Mutating a nanobody against O-acetyl-ADP-ribose deacetylase 1

Target, O-acetyl-ADP-ribose deacetylase 1 from Amphibalanus amphitrite: MDSNVTMVSGDIFSCPSSHSMAHCISADCRLGKGIALTFKMKFGGVPEIRSQHCRPGEVAVLRRGERFIYALVTKQKYSDRPTYDTLRRSLHALKEHCVAHDVKHLAMPRIGCGLDRLSWDRVLAMIRSEFKDTSVKVEIYSL

Starting nanobody, numbered sequentially along the chain: EVQLVESGGGLVQAGGSLRLSCVASGIDLGSDLNAWYRQPPGNERDWVATILDDKTLYADSVKGRFTVSRDNAKNTLYLQMNSLEPEDTATYYCWDDDNAIWGQGTLVTVSS

Here is the predicted structure of the unmutated complex.
Amino acid sequence: MDSNVTMVSGDIFSCPSSHSMAHCISADCRLGKGIALTFKMKFGGVPEIRSQHCRPGEVAVLRRGERFIYALVTKQKYSDRPTYDTLRRSLHALKEHCVAHDVKHLAMPRIGCGLDRLSWDRVLAMIRSEFKDTSVKVEIYSL
Amino acid sequence: EVQLVESGGGLVQAGGSLRLSCVASGIDLGSDLNAWYRQPPGNERDWVATILDDKTLYADSVKGRFTVSRDNAKNTLYLQMNSLEPEDTATYYCWDDDNAIWGQGTLVTVSS
């Protein structure tokens, strides 16, 4: 089956400025290290995200020009781990917003794996399943 | 009321330099996330540079030419712009993320 989800080698922040982007955060909105800190410094908006009062399984949305910056809220505290259920629900909310706002291109990192300890194979399958019947082109960035 | 006021824009020839200032009133910039954006004529507002504590980040198009800084004693954000190019022509805005406040902008025109 053809997939609208592709893998891209490179820095996610080099994606075209018209492409929407997604990453994962905790509900406490700490964004203190790594890729989350870069999202914070480049796009700001932590008070705006916090004011959306998202729980795990939801998505916070920032609009930046023609694009959206999505924060998938997958866990309560920065030190927690997400579950497959909270990630799946966040991905669903992400997809619903993308479709409703005619998002054409969506860039994301390899969410949910590494220190979050979710299986990438399962996460990738969730992403493919959620976006398969949409016109959204999902590009997954890794270095 | 919180207010950010930019100044220092103007007409400059390519290769020249300008220093933009953004004076804050009603808030203390000290530890806030502050940024410069620019809006070229007829285009969207683009991110230029951010300062947060001792950290800075720059758009690729300005890296090495522009420097963002902050003077807490004057409650002022600066953008030093060197080696200006015609593509740098835009209205420049300062931004305070913590209060979600924009300045009114200062126009920079870089001639060939």

Every structure and effect on binding described here is a computed estimate, plausible perhaps, but not measured.

1. Does tryptophan in place of Leu33, in CDR1, make this nanobody a better binder? Prediction: no, a worse one. Leucine rests against target Lys40, and the variant has no reliable placement on the target. The large indole ring may not fit there. The starting design remains the template, the best design so far, on which each variant is built.

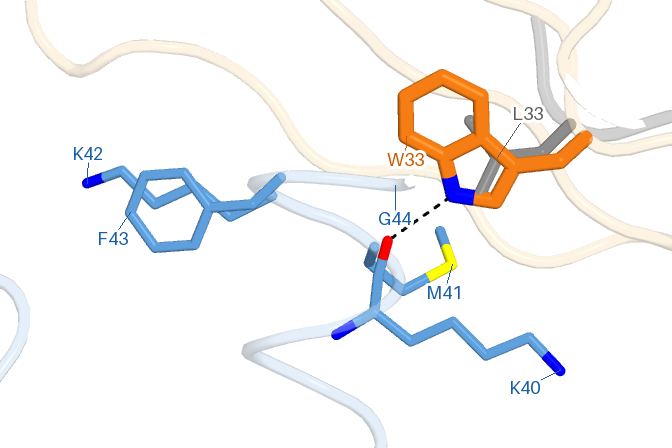
Tryptophan in place of Leu33 beside target Lys40 to Gly44, with the old side chain gray, the new one orange and target residues blue. In every panel, a dashed line is a polar contact in that particular model; the discussion ignores those that don't recur across predictions.

2. Would methionine in place of Lys55, glycine in place of Asp97 and glutamate in place of Asp98 disrupt binding? Prediction: yes, severely. In the template, CDR2 Lys55 lies against target Leu37 and Met41. In CDR3, Asp97 meets target Gly44 and hydrogen-bonds to the Gly45 backbone, while Asp98 grazes target Pro47. No convincing complex emerges, and no single mutation can be blamed.

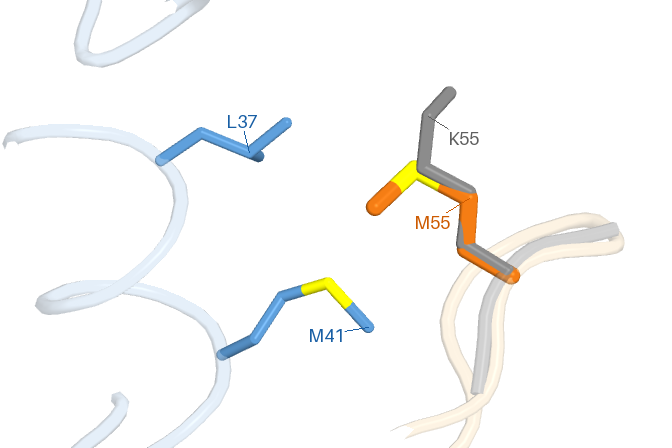
Methionine in place of Lys55, overlaid on the template's pose, with target Leu37 and Met41.

3. How do tyrosine in place of Leu33, leucine in place of Thr56 and valine in place of Asp98 affect the bound state? Prediction: it is greatly destabilised. Thr56 and Asp98 only brush target Met41 and Pro47, respectively, and the variant's contacts are uncertain. A ring at position 33 may again crowd target Lys40, though the other mutations could matter as much.

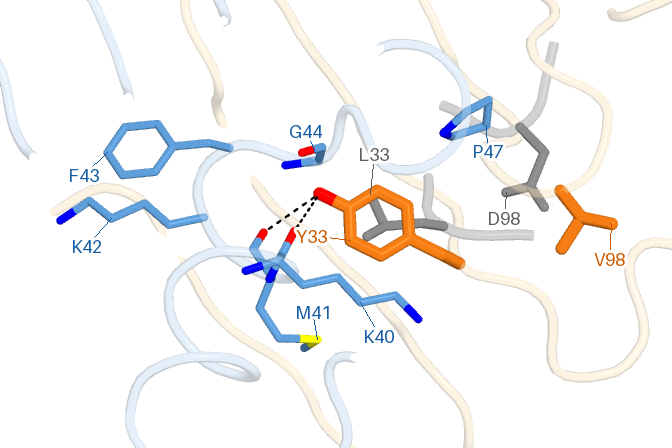
Tyrosine in place of Leu33 and valine in place of Asp98, with target Lys40 to Gly44 and Pro47.

4. Should phenylalanine in place of Leu52 go into the affinity-maturation round? Prediction: no; it seems to undermine binding. This CDR2 leucine sits against Lys40 and Met41 on a target helix, whose long side chains offer nonpolar surface. Phenylalanine is also hydrophobic but leaves the docking uncertain, so shape probably matters here.

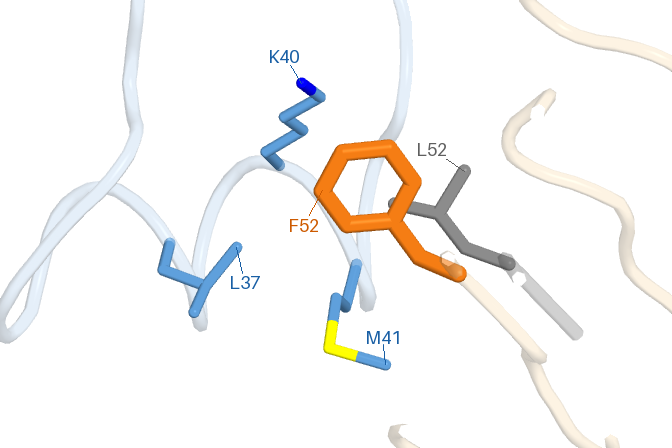
Phenylalanine in place of Leu52, with target Leu37, Lys40 and Met41.

5. Do threonine in place of Asp28, glycine in place of Ser31 and leucine in place of Asn34 make a better binder? Prediction: yes, they do. None of these CDR1 positions touches the target consistently, before or after, so contacts do not explain the gain. An effect on the loop's shape or charge is possible. All three mutations enter the template.

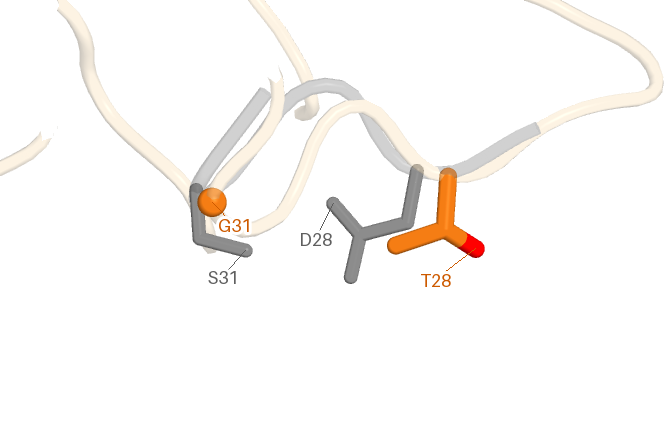
Threonine in place of Asp28 and glycine in place of Ser31, with no target residue near enough to draw.

6. Would threonine in place of Asp97 disrupt binding to the target? Prediction: yes, binding is badly disrupted. Aspartate lies against the target's Gly44 and Gly45 loop, where the lack of side chains leaves backbone accessible for hydrogen bonding. With threonine, no dependable binding mode appears. Its neutral, branched side chain probably cannot reproduce the bond to Gly45.

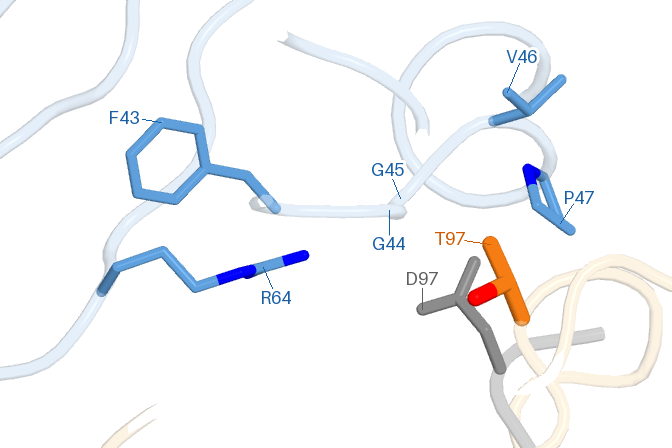
Threonine in place of Asp97, with target Phe43 to Pro47 and Arg64.

7. What do serine in place of Thr50, phenylalanine in place of Leu52 and alanine in place of Asp97 do to the bound state? Prediction: they strongly destabilise it. Thr50, in CDR2, both touches target Met41 and hydrogen-bonds to its backbone; serine keeps the hydroxyl but lacks the methyl group. Phenylalanine was already unfavourable alone, and alanine's side chain cannot bond to target Gly45. Any of these could explain why the variant finds no clear position.

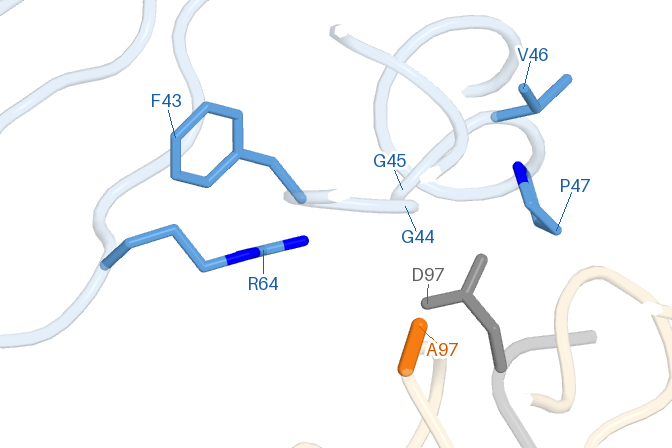
Alanine in place of Asp97, with target Phe43 to Pro47 and Arg64.

8. Does tyrosine in place of Leu57 belong in the affinity-maturation round? Prediction: no; it seems to weaken binding. Either residue at this CDR2 position contacts target Met41 and Lys42, but with tyrosine the nanobody shifts. Binder Tyr37 gains a hydrogen bond to the target's Gly45 backbone and contact with Pro47, and binder Trp47 reaches target Phe43. Meanwhile Leu52 leaves target Lys40, and Lys55 leaves target Leu37 and Met41. The new contacts apparently do not repay the lost hold on the helix.

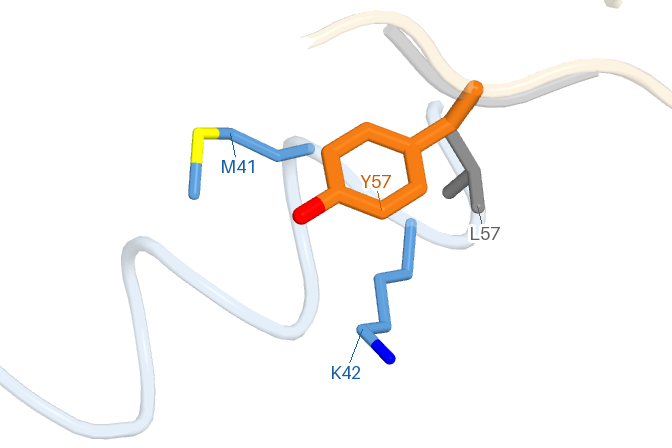
Tyrosine in place of Leu57, with the template overlaid on the new pose, beside target Met41 and Lys42.

9. Does glutamate in place of Ala100 make the nanobody a better binder? Prediction: yes, it does. Alanine at this CDR3 position makes no lasting contact, whereas glutamate reaches target Pro47. Its methylene groups can lie against the proline ring, which seems to outweigh any repulsion from nearby target Glu48. The template takes on Glu100.

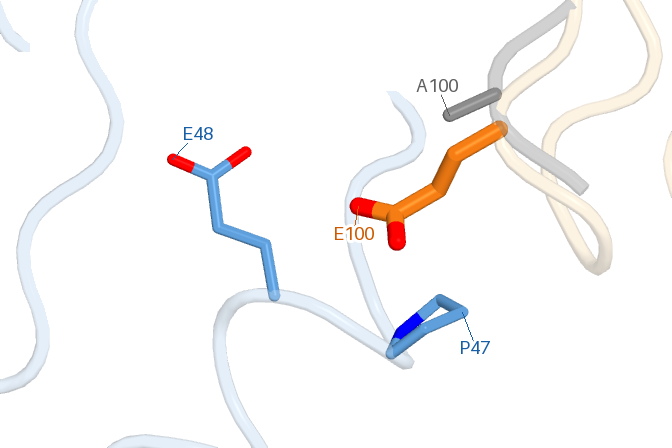
Glutamate in place of Ala100, with target Pro47 and Glu48.

10. Would phenylalanine in place of Lys55, valine in place of Leu57 and tyrosine in place of Asp97 disrupt binding? Prediction: yes, drastically. The first two positions cover target Leu37, Met41 and Lys42, and the third holds the glycine loop. The variant cannot be placed with confidence, perhaps because helix and loop contacts are disturbed together.

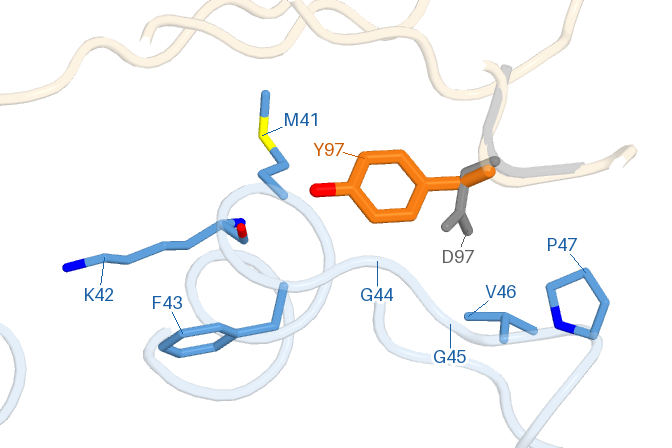
Tyrosine in place of Asp97, overlaid on the template's pose, with target Met41 to Pro47.

11. How would you characterise the impact of asparagine in place of Leu33 on the bound state? Prediction: the bound state is stabilised. Leucine's packing against target Lys40 gives way to a hydrogen bond with that residue's backbone. A compact amide seems to suit this spot better than leucine or the aromatic rings tried earlier. Asn33 joins the template.

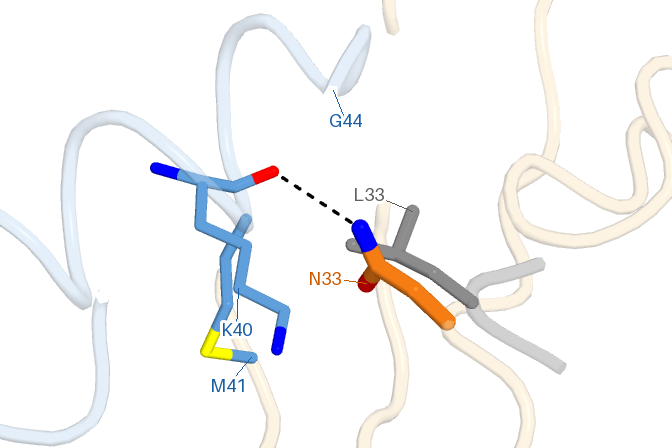
Asparagine in place of Leu33, with target Lys40, Met41 and Gly44.

12. Should tyrosine in place of Asp97, on its own, go into affinity maturation? Prediction: no; it seems to undermine binding severely. No trustworthy complex forms even with Lys55 and Leu57 intact. Since both threonine and tyrosine fail alone, the fit against target Gly44 and Gly45 probably depends on aspartate's short reach and carboxylate.

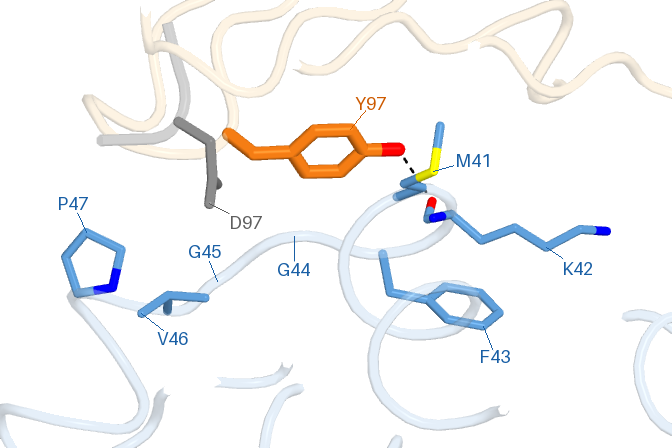
Tyrosine in place of Asp97, with target Met41 to Pro47.

13. Does glutamine in place of Thr56 make a better binder? Prediction: no, a far worse one. Threonine has only a glancing contact with target Met41, too little to explain why the variant lacks a settled pose. It may instead support the shape of CDR2 between Lys55 and Leu57.

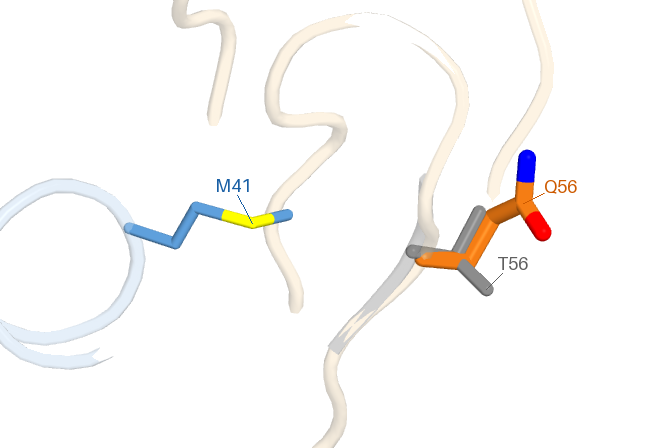
Glutamine in place of Thr56, overlaid on the template's pose, with target Met41.

14. Would serine in place of Thr50, glutamine in place of Lys55 and isoleucine in place of Leu57 disrupt binding? Prediction: yes, heavily. All three original residues touch target Met41, and the variant's placement is unresolved. Individually modest mutations may together spoil the fit around that methionine, though their effects cannot be separated.

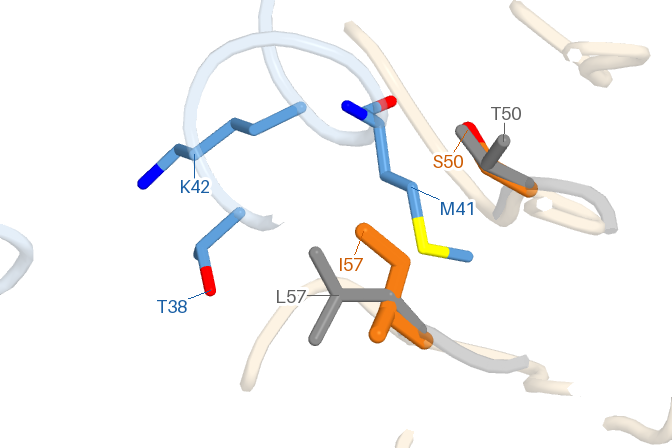
Isoleucine in place of Leu57 and serine in place of Thr50, overlaid on the template's pose, with target Thr38, Met41 and Lys42.

15. How does the bound state respond to glutamate in place of Asn33, tyrosine in place of Leu52 and isoleucine in place of Lys55? Prediction: it is sharply destabilised. The template's contacts with target Leu37, Lys40 and Met41 give way to an uncertain arrangement. Charged glutamate cannot donate a hydrogen bond as asparagine can, and position 52 again carries a ring, but neither is isolated as the cause.

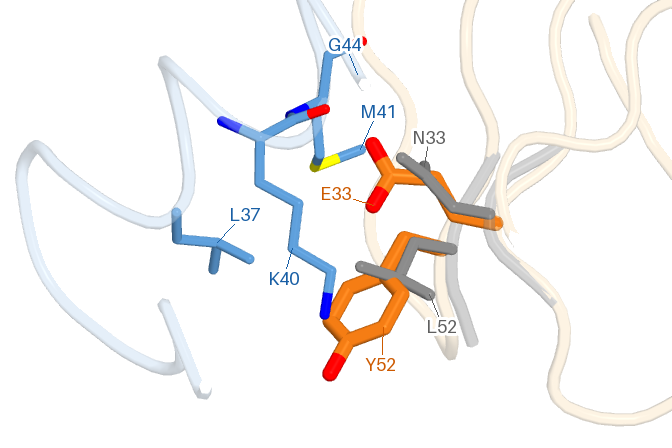
Glutamate in place of Asn33 and tyrosine in place of Leu52, overlaid on the template's pose, with target Leu37, Lys40, Met41 and Gly44.

16. Should isoleucine in place of Leu52 go into the affinity-maturation round? Prediction: no; it seems to weaken binding greatly. Merely moving the side chain's branch point leaves no credible docked structure. Together with the phenylalanine variant, this suggests that packing against target Lys40 and Met41 depends on leucine's particular shape.

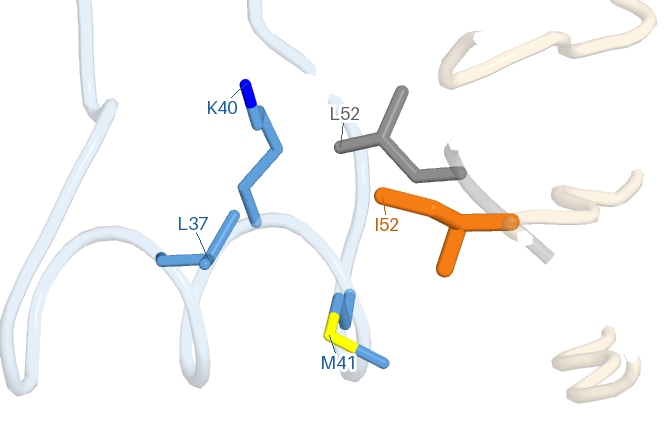
Isoleucine in place of Leu52, with target Leu37, Lys40 and Met41.

The best design overall carries Thr28, Gly31, Asn33, Leu34 and Glu100, from variants 5, 9 and 11: EVQLVESGGGLVQAGGSLRLSCVASGITLGGDNLAWYRQPPGNERDWVATILDDKTLYADSVKGRFTVSRDNAKNTLYLQMNSLEPEDTATYYCWDDDNEIWGQGTLVTVSS

It is predicted to bind far better than the starting nanobody, with moderate confidence in the modelled interface.

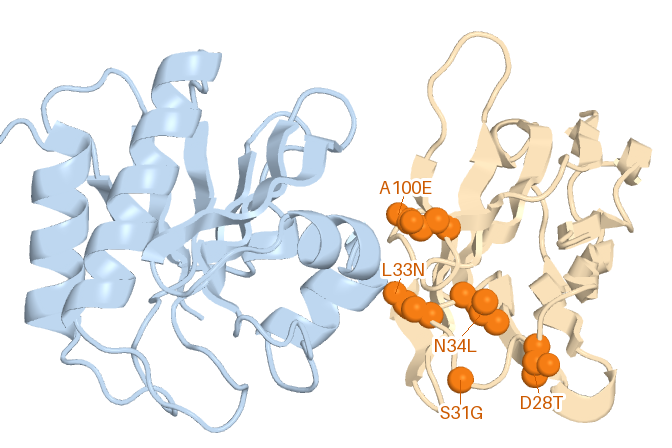
The final complex, with the target pale blue, the binder pale orange and side chains that differ from the start as orange spheres.

The predictions favour a binder that surrounds target Met41 and hydrogen-bonds to the backbone nearby. Three small polar binder residues make those bonds: Asn33 to target Lys40, Thr50 to Met41 and Asp97 to Gly45. Binder Leu52, Leu57 and the long chain of Lys55 supply aliphatic packing along the helix, while framework Trp47 lies against target Lys42. At binder position 100, glutamate, long enough to reach target Pro47, is preferred to alanine. Thr28, Gly31 and Leu34 are favoured as a group, despite making no consistent contact.

The predictions argue against replacing binder Asp97 or Leu52, against aromatic rings at positions 33 and 57, and against glutamine at position 56. Thr50 and Lys55 are changed only alongside other residues, so the case for keeping them rests mainly on their modelled contacts.